# Heavy and light chain edits in an Fv against ribosomal protein L7Ae/L30e/S12e/Gadd45

A lysine on one of the target's strands lay where the two antibody chains met, touched by a heavy-chain loop and by two light-chain loops. The target was ribosomal protein L7Ae/L30e/S12e/Gadd45 from Bacillota, and the binder was an antibody Fv. All structures and binding effects described here were computed, and none was measured.

Target sequence: MSLSKLKKASQTAIGVNESLKAVEEGAAKMVFIAQDADDHIVEPLKQKCNELQLDIKYVTTMKELGQAAGIEVNATSACIID

Starting design: VH: QVQLQESGPGLVKPSETLSLTCTVSGFPLSLGVWHWVRQAPGKGLEWLGVIRPTGRILYNTPFTSRLTISVDTSKNQFSLKLSSVTAADTAVYYCARGYLGYLSHWGQGTLVTVSS VL: EIVLTQSPDFQSVTPKEKVTITCRASQSDVLSIHWYQQKPDQSPKLLIKHEDELVSGIPSRFSGSGSGTDFTLTINSLEAEDAATYYCQQNKNGRVTFGQGTKLEIK

Predicted starting complex, target first:
């Protein structure tokens, strides 16, 4: 369900730095993190979402997340902006 | 946790300006997404506008000429001013926190009556 | 502007029965629908976010579903405390609209 929304989204942020920016600006509508991503890489985004009391959608693999985001590479995280 | 409380005059005369303040506790105002919503007696919810952490404001289209949303980060408050009010502006006014596209926390609401 | 049309406007309901409330969006490109309960003299309370995600602390008899233009809120085995007005909400492009509301009363 949630991955189909990412696939349909007209604007997204891909990766931890872009996702953090969207979250900090109040523009994020859904936040995704891949469960097989390096914890060290995604921890700053997890902590920011927890501080702001925002839900995270966990996706099993970076490959699935990258495919849903419409990119040819793996993604550690993504964010719907619409 | 996050709590919101509306305050302001409960009675406003026609043609004057309705002015309300929302006091936020338990969360920094500068980090949140904050909305105003109203509800006329016996009617549904009507969205008025939102302010984001960046300072960007969106107003609901019918209100763009009469509505001003402002912030005072030093008091952790944001405010509503609605000019040139009529009886149609009589409503309960709510402030709310609105991250991720939904309104997760609401104030108790304050009734404002527009009457001579 | 996106208009949300709820059905029914009002329903008198029997305890223990299943209740379904619908919300139809005027455009198919709304991303998400959220649902609120409002009891008399109270603020609205978020029940369901993103069509089908139950908020922590909300009873499991509440559920949501839908996609595209058609969305539903279901109360599976109504309780007396569920007498309230229910609203759907969307926020495409950062602009919020609510459905007109559905009032449930106990028979």
């Amino acid at each position: 369900m949630s991955l189909s929304k990412l696939k349909k989204a007209s604007q997204t942020a891909i990766g931890v730095n872009e996702s953090l920016k969207a979250v900090e600006e109040g523009a994020a509508k859904m936040v995704f993190i891949a469960q097989d991503a390096d914890d060290h890489i995604v921890e700053p985004l997890k902590q920011k979402c927890n501080e702001l009391q925002l839900d995270i959608k966990y996706v099993t693999t970076m490959k699935e997340l990258g495919q849903a985001a419409g990119i040819e590479v793996n993604a550690t995280s993504a964010c719907i902006i619409d | 946790q996050v709590q919101l409380q509306e305050s302001g005059p409960g009675l406003v005369k026609p043609s004057e300006t309705l002015s309300l303040t929302c006091t936020v506790s338990g969360f920094p105002l500068s980090l949140g997404v904050w909305h105003w919503v109203r509800q006329a007696p016996g009617k549904g919810l009507e969205w008025l506008g939102v302010i984001r952490p960046t300072g960007r404001i969106l107003y609901n289209t019918p209100f763009t000429s009469r509505l001003t949303i402002s912030v005072d980060t030093s008091k952790n408050q944001f405010s509503l001013k609605l000019s040139s009010v009529t009886a149609a502006d009589t409503a309960v006014y709510y402030c709310a926190r609105g991250y991720l596209g939904y309104l997760s926390h609401w104030g108790q609401g304050t009734l404002v009556t527009v009457s001579s | 502007e996106i208009v949300l049309t709820q059905s029914p406007d009002f329903q008198s309901v029997t305890p223990k029965e299943k209740v379904t409330i619908t919300c139809r969006a005027s455009q198919s490109d709304v991303l998400s629908i959220h649902w609120y309960q409002q009891k008399p003299d109270q603020s609205p309370k978020l029940l369901i976010k993103h069509e089908d995600e139950l908020v922590s602390g909300i009873p499991s008899r509440f559920s949501g579903s839908g996609s595209g233009t058609d969305f539903t809120l279901t109360i599976n085995s109504l309780e007396a405390e569920d007498a309230a007005t229910y609203y759907c909400q969307q926020n495409k492009n950062g602009r919020v609209t609510f459905g007109q509301g559905t009032k449930l009363e106990i028979k």

Residues were numbered sequentially along each chain, without an antibody numbering scheme. Binder residues are marked heavy or light.

## Tyrosine in place of heavy Val33

With tyrosine in place of heavy Val33, predicted binding was far weaker than for the starting design. The valine, in CDR-H1, had rested against Gly26 in a target loop, and the mutant could not be placed reliably on the target. Glycine lets a partner come close to the backbone, so there was probably too little room for an aromatic ring.

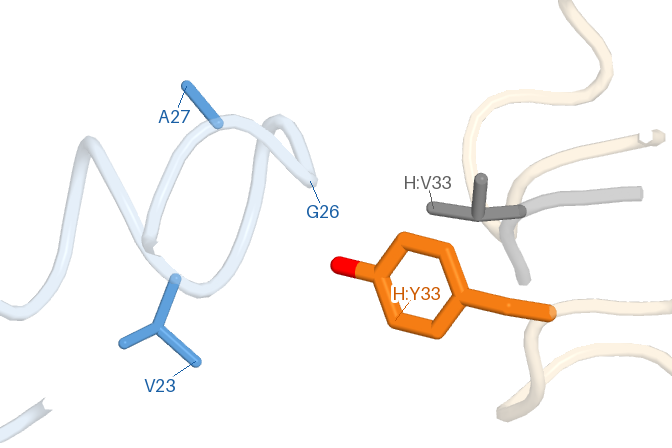
Tyrosine in place of heavy Val33 near target Val23, Gly26 and Ala27, with the old side chain gray, the new one orange and target residues blue. In every panel, a dashed line is a polar contact in that particular model; some don't hold up in repeat predictions, and the text doesn't count them.

## Histidine in place of heavy Pro53

The mutant with histidine in place of heavy Pro53 was predicted to bind much worse than the starting design. This CDR-H2 proline had lain against target Glu25 and Gly26, where a helix gives way to a loop. No dependable complex emerged with histidine, which may have been too bulky or may have relaxed a turn that proline held.

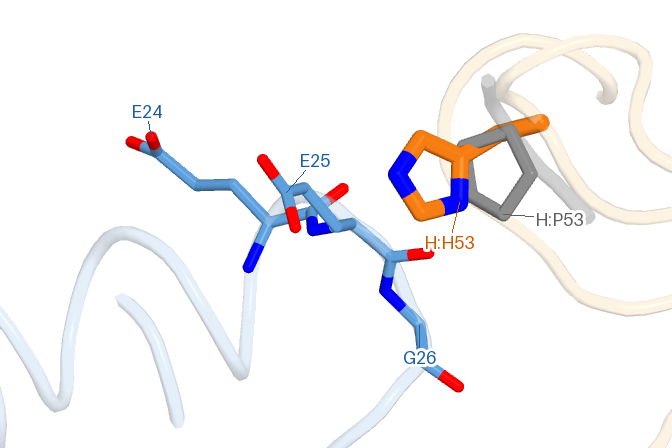
Histidine in place of heavy Pro53, laid onto the earlier design's pose beside target Glu24, Glu25 and Gly26.

## Leucine in place of heavy Pro53

Leucine in place of heavy Pro53 gave a mutant expected to bind far less avidly than the starting design. Again the contacts with target Glu25 and Gly26 gave way to an uncertain binding mode. Since a polar and a hydrophobic replacement fared alike, proline's compact shape or backbone constraint probably mattered more than polarity.

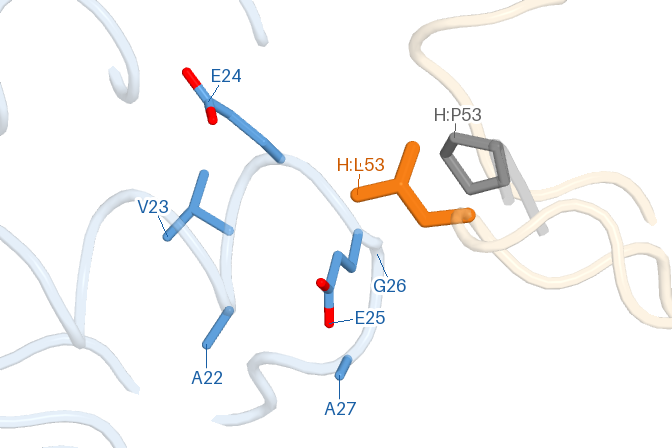
Leucine in place of heavy Pro53, overlaid on the earlier design's pose with target residues Ala22 through Ala27.

## Histidine in place of heavy Leu31

Histidine went in place of heavy Leu31, and predicted affinity worsened sharply. The leucine, in CDR-H1, had made a hydrophobic contact with Leu52 on a target helix. The mutant had no trustworthy placement, but a polar imidazole was plausibly a poor partner for that aliphatic side chain.

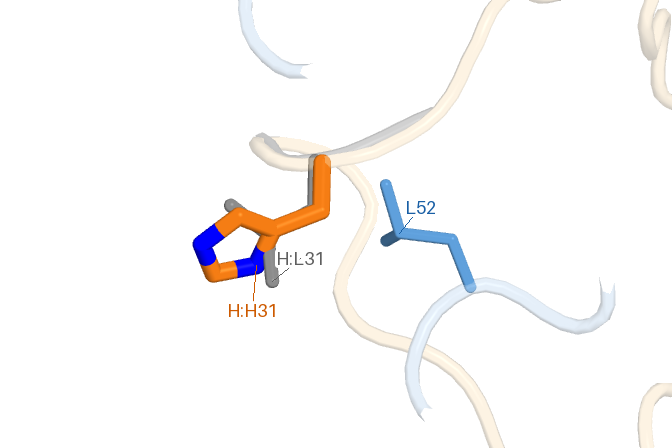
Histidine in place of heavy Leu31, laid onto the earlier design's pose next to target Leu52.

## Glutamate in place of heavy Phe27

For the binder carrying glutamate in place of heavy Phe27, modelled association was strongly disfavored relative to the starting design. This CDR-H1 phenylalanine had also leaned on target Leu52, and the mutant's position on the target was left unresolved. A carboxylate is costly to strip of water, and a leucine would offer it no compensating charge or hydrogen bond.

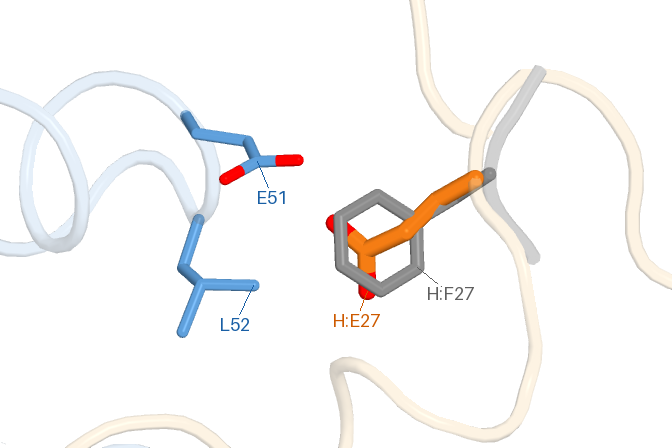
Glutamate in place of heavy Phe27, overlaid on the earlier design's pose near target Glu51 and Leu52.

## Methionine in place of light Asn93

Methionine in place of light Asn93 gave weaker predicted binding than the starting design. The backbone hydrogen bond between this CDR-L3 position and target Asp82 survived, and the changes appeared elsewhere. Heavy Tyr99 lost its hydrogen bond to target Val23 and its contact with target Gly26, and met target Gln53 instead. Heavy Arg52 gained a contact with target Ala27, as did heavy Leu100 with target Asp55. That shift may have been the cost, since the local contact did not explain it.

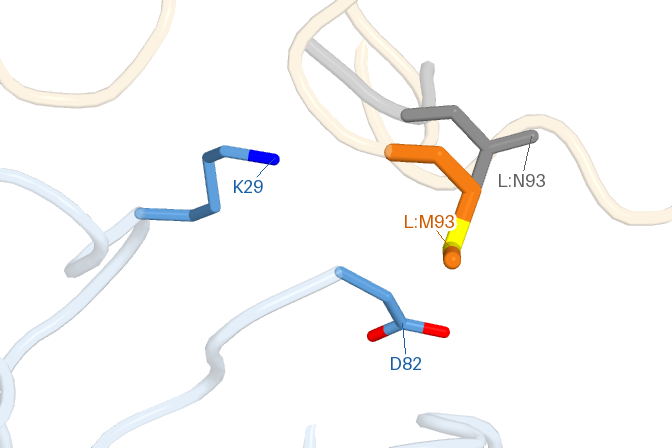
Methionine in place of light Asn93, with target Lys29 and Asp82.

## Isoleucine in place of heavy Thr54

The mutant with isoleucine in place of heavy Thr54 was computed to bind far worse, so the starting design remained the best design so far. The threonine, in CDR-H2, had sat against target Glu25, whereas the mutant yielded no credible arrangement. A larger side chain without a hydroxyl may have suited that charged neighbor poorly.

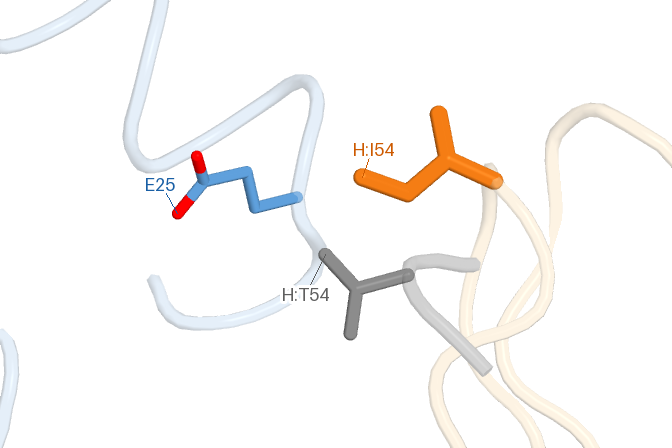
Isoleucine in place of heavy Thr54, beside target Glu25.

## Aspartate in place of light Asn91

With aspartate in place of light Asn91, the mutant was expected to bind more avidly than the starting design, and the edit was carried forward. The CDR-L3 asparagine had hydrogen-bonded to target Lys29 through its own backbone. Aspartate lay against that lysine and formed a salt bridge with it, which seemed in this background to outweigh the nearby negative charge of target Asp82.

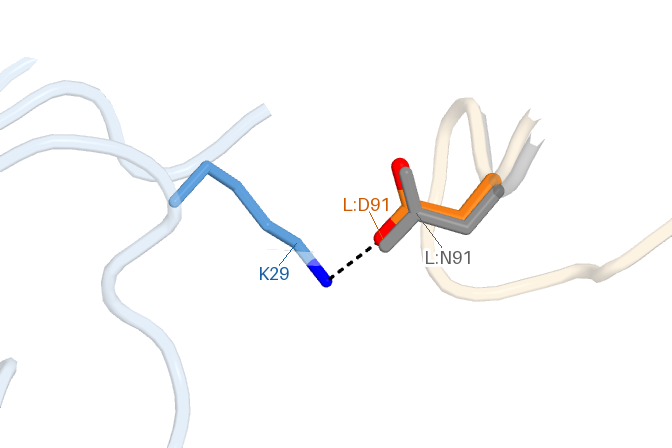
Aspartate in place of light Asn91, beside target Lys29.

## Aspartate in place of light Glu51

Aspartate went in place of light Glu51, and predicted affinity improved, making this mutant the best design so far. Both acids at this CDR-L2 position formed a salt bridge with Lys5 on a target helix, so the contacts alone did not explain the gain. The shorter side chain may have given up less freedom in making the same pair.

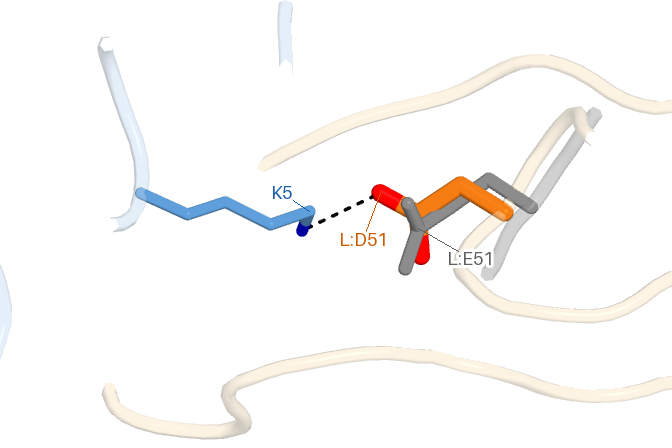
Aspartate in place of light Glu51, beside target Lys5.

## Alanine in place of heavy Tyr99

For the binder carrying alanine in place of heavy Tyr99, computed association was favored over the best design so far, and the edit joined the two aspartates. The CDR-H3 tyrosine had hydrogen-bonded to the backbone of target Val23 and pressed against target Leu52 and Leu54. Alanine only grazed target Leu54, and heavy Pro53 also lost contact with target Gly26. Lost contacts could not account for a gain, though the ring may have carried a cost in crowding or desolvation.

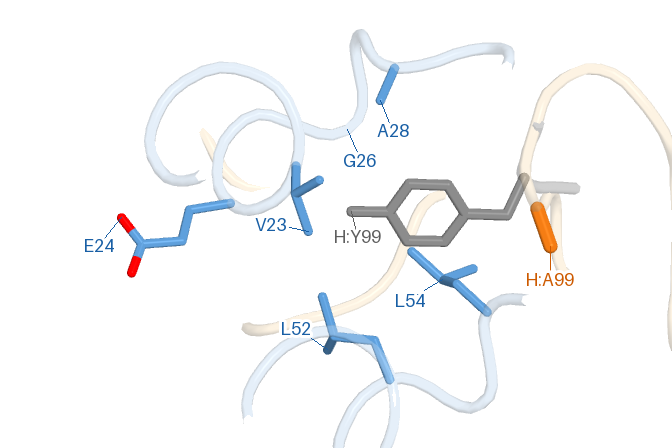
Alanine in place of heavy Tyr99, among target residues including Val23, Gly26, Leu52 and Leu54.

## Glutamate in place of light Gly94

Glutamate in place of light Gly94 was about equivalent to the best design so far in predicted binding, and was not kept. The CDR-L3 glycine had brushed target Lys29, and the glutamate only skimmed target Asp82. Light Asn93 gained a backbone hydrogen bond to that aspartate, with no evident benefit. The edited position appeared to be peripheral.

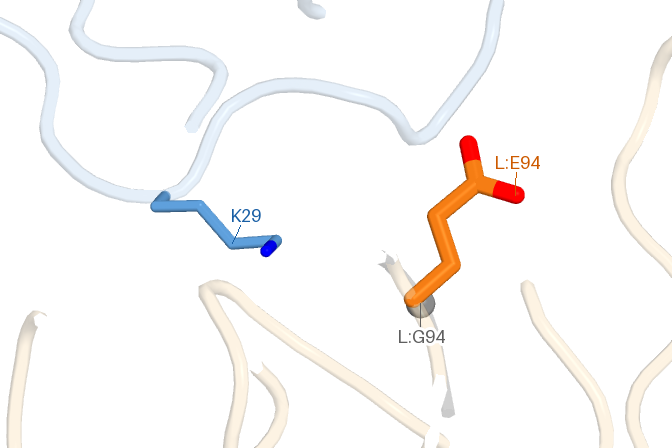
Glutamate in place of light Gly94, near target Lys29.

## Valine in place of heavy Phe27

The mutant with valine in place of heavy Phe27 was predicted to bind worse than the best design so far, and phenylalanine stayed. The ring had reached target Leu52, but valine made no lasting contact, and a new one between heavy Leu31 and target Glu51 did not make up the difference. Together with the glutamate result, this suggested that the position needed reach as well as hydrophobicity.

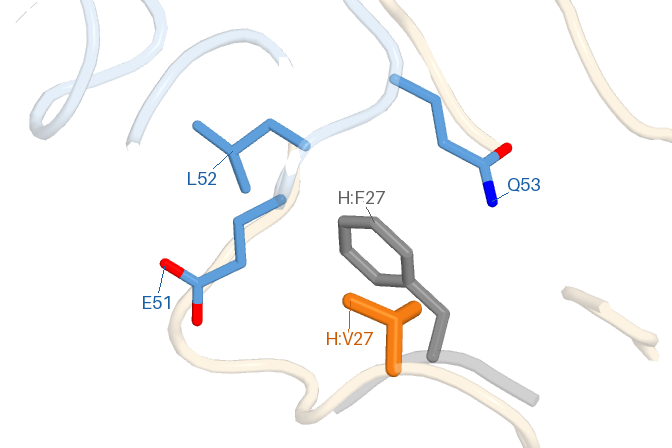
Valine in place of heavy Phe27, with target Glu51, Leu52 and Gln53.

## Lysine in place of heavy Arg52

With lysine in place of heavy Arg52, the mutant was expected to bind about as well as the best design so far, and it was set aside. The CDR-H2 arginine had stood near the like charge of target Lys29, while lysine hydrogen-bonded to the backbone of target Gly26. Such a bond may add little when it merely replaces one to water.

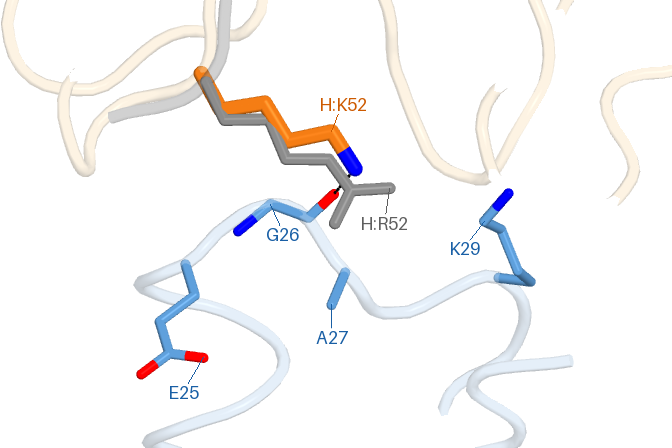
Lysine in place of heavy Arg52, with target Glu25, Gly26, Ala27 and Lys29.

## Threonine in place of light Arg95

Threonine went in place of light Arg95, and modelled affinity was maintained, so the edit was not adopted. Neither side chain at this CDR-L3 position touched the target consistently, which probably explained why losing the charge mattered so little.

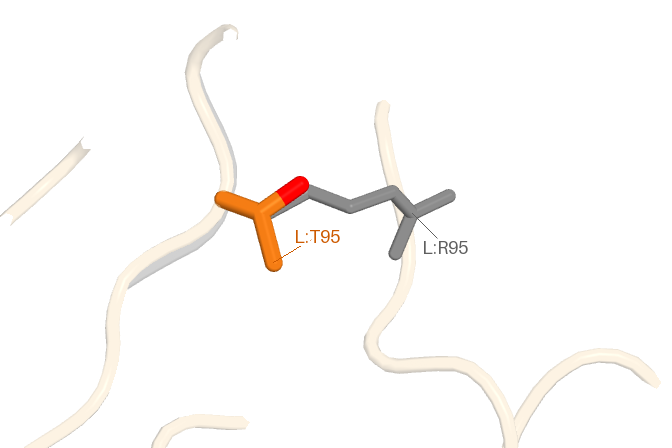
Threonine in place of light Arg95, with no target residue close enough to be drawn.

## Asparagine in place of light Asp91

For the binder carrying asparagine in place of light Asp91, a return to the starting residue, predicted association was on par with the best design so far, and aspartate was retained. The salt bridge disappeared, but asparagine still lay against target Lys29 and hydrogen-bonded to it through both backbone and side chain. Light Asn93 gained a backbone hydrogen bond to target Asp82, while light His50 lost its bond to the backbone of target Lys29. In this later background, neutral hydrogen bonds apparently could stand in for the charge pair.

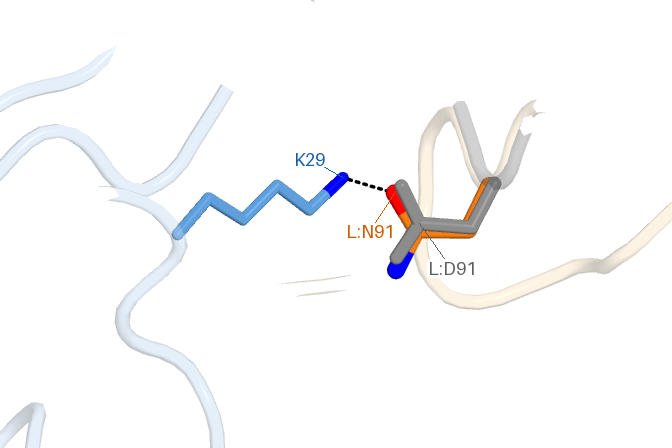
Asparagine in place of light Asp91, beside target Lys29.

## The final design

The best design overall carried alanine in place of heavy Tyr99, aspartate in place of light Glu51 and aspartate in place of light Asn91. It was predicted to bind far better than the starting design, and its interface was modelled with confidence.

Final sequence: VH: QVQLQESGPGLVKPSETLSLTCTVSGFPLSLGVWHWVRQAPGKGLEWLGVIRPTGRILYNTPFTSRLTISVDTSKNQFSLKLSSVTAADTAVYYCARGALGYLSHWGQGTLVTVSS VL: EIVLTQSPDFQSVTPKEKVTITCRASQSDVLSIHWYQQKPDQSPKLLIKHDDELVSGIPSRFSGSGSGTDFTLTINSLEAEDAATYYCQQDKNGRVTFGQGTKLEIK

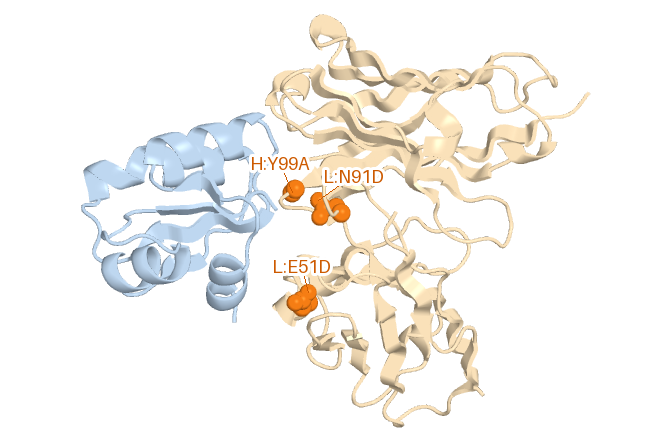
The whole final complex, with the target pale blue, the binder pale orange and the side chains that differ from the start as orange spheres.

## What this target wanted from a binder

On the heavy chain, the predictions favored close packing. Target Leu52 suited sizeable hydrophobic partners, heavy Phe27 and Leu31, while target Glu25 and Gly26 suited the compact heavy Val33, Pro53 and Thr54. Alanine was preferred to tyrosine at heavy position 99. Nearby, heavy Leu100 covered target Ala28, Lys29 and Leu54, and heavy Arg97 bonded to the backbone of target Leu52, though neither was varied.

On the light chain, the predictions favored polar partners for the target's lysines: the shorter acid at light position 51 for target Lys5, and aspartate at light position 91 for target Lys29, with asparagine comparable in the final background. Untested salt bridges joined light Lys49, Glu53 and Lys92 to target Asp55, Lys57 and Asp82, respectively. The edits at heavy position 52 and light positions 94 and 95 made little predicted difference.

The predictions argued against added bulk opposite target Glu25 and Gly26, against polar or shortened replacements for the CDR-H1 residues on target Leu52, and against methionine at light position 93.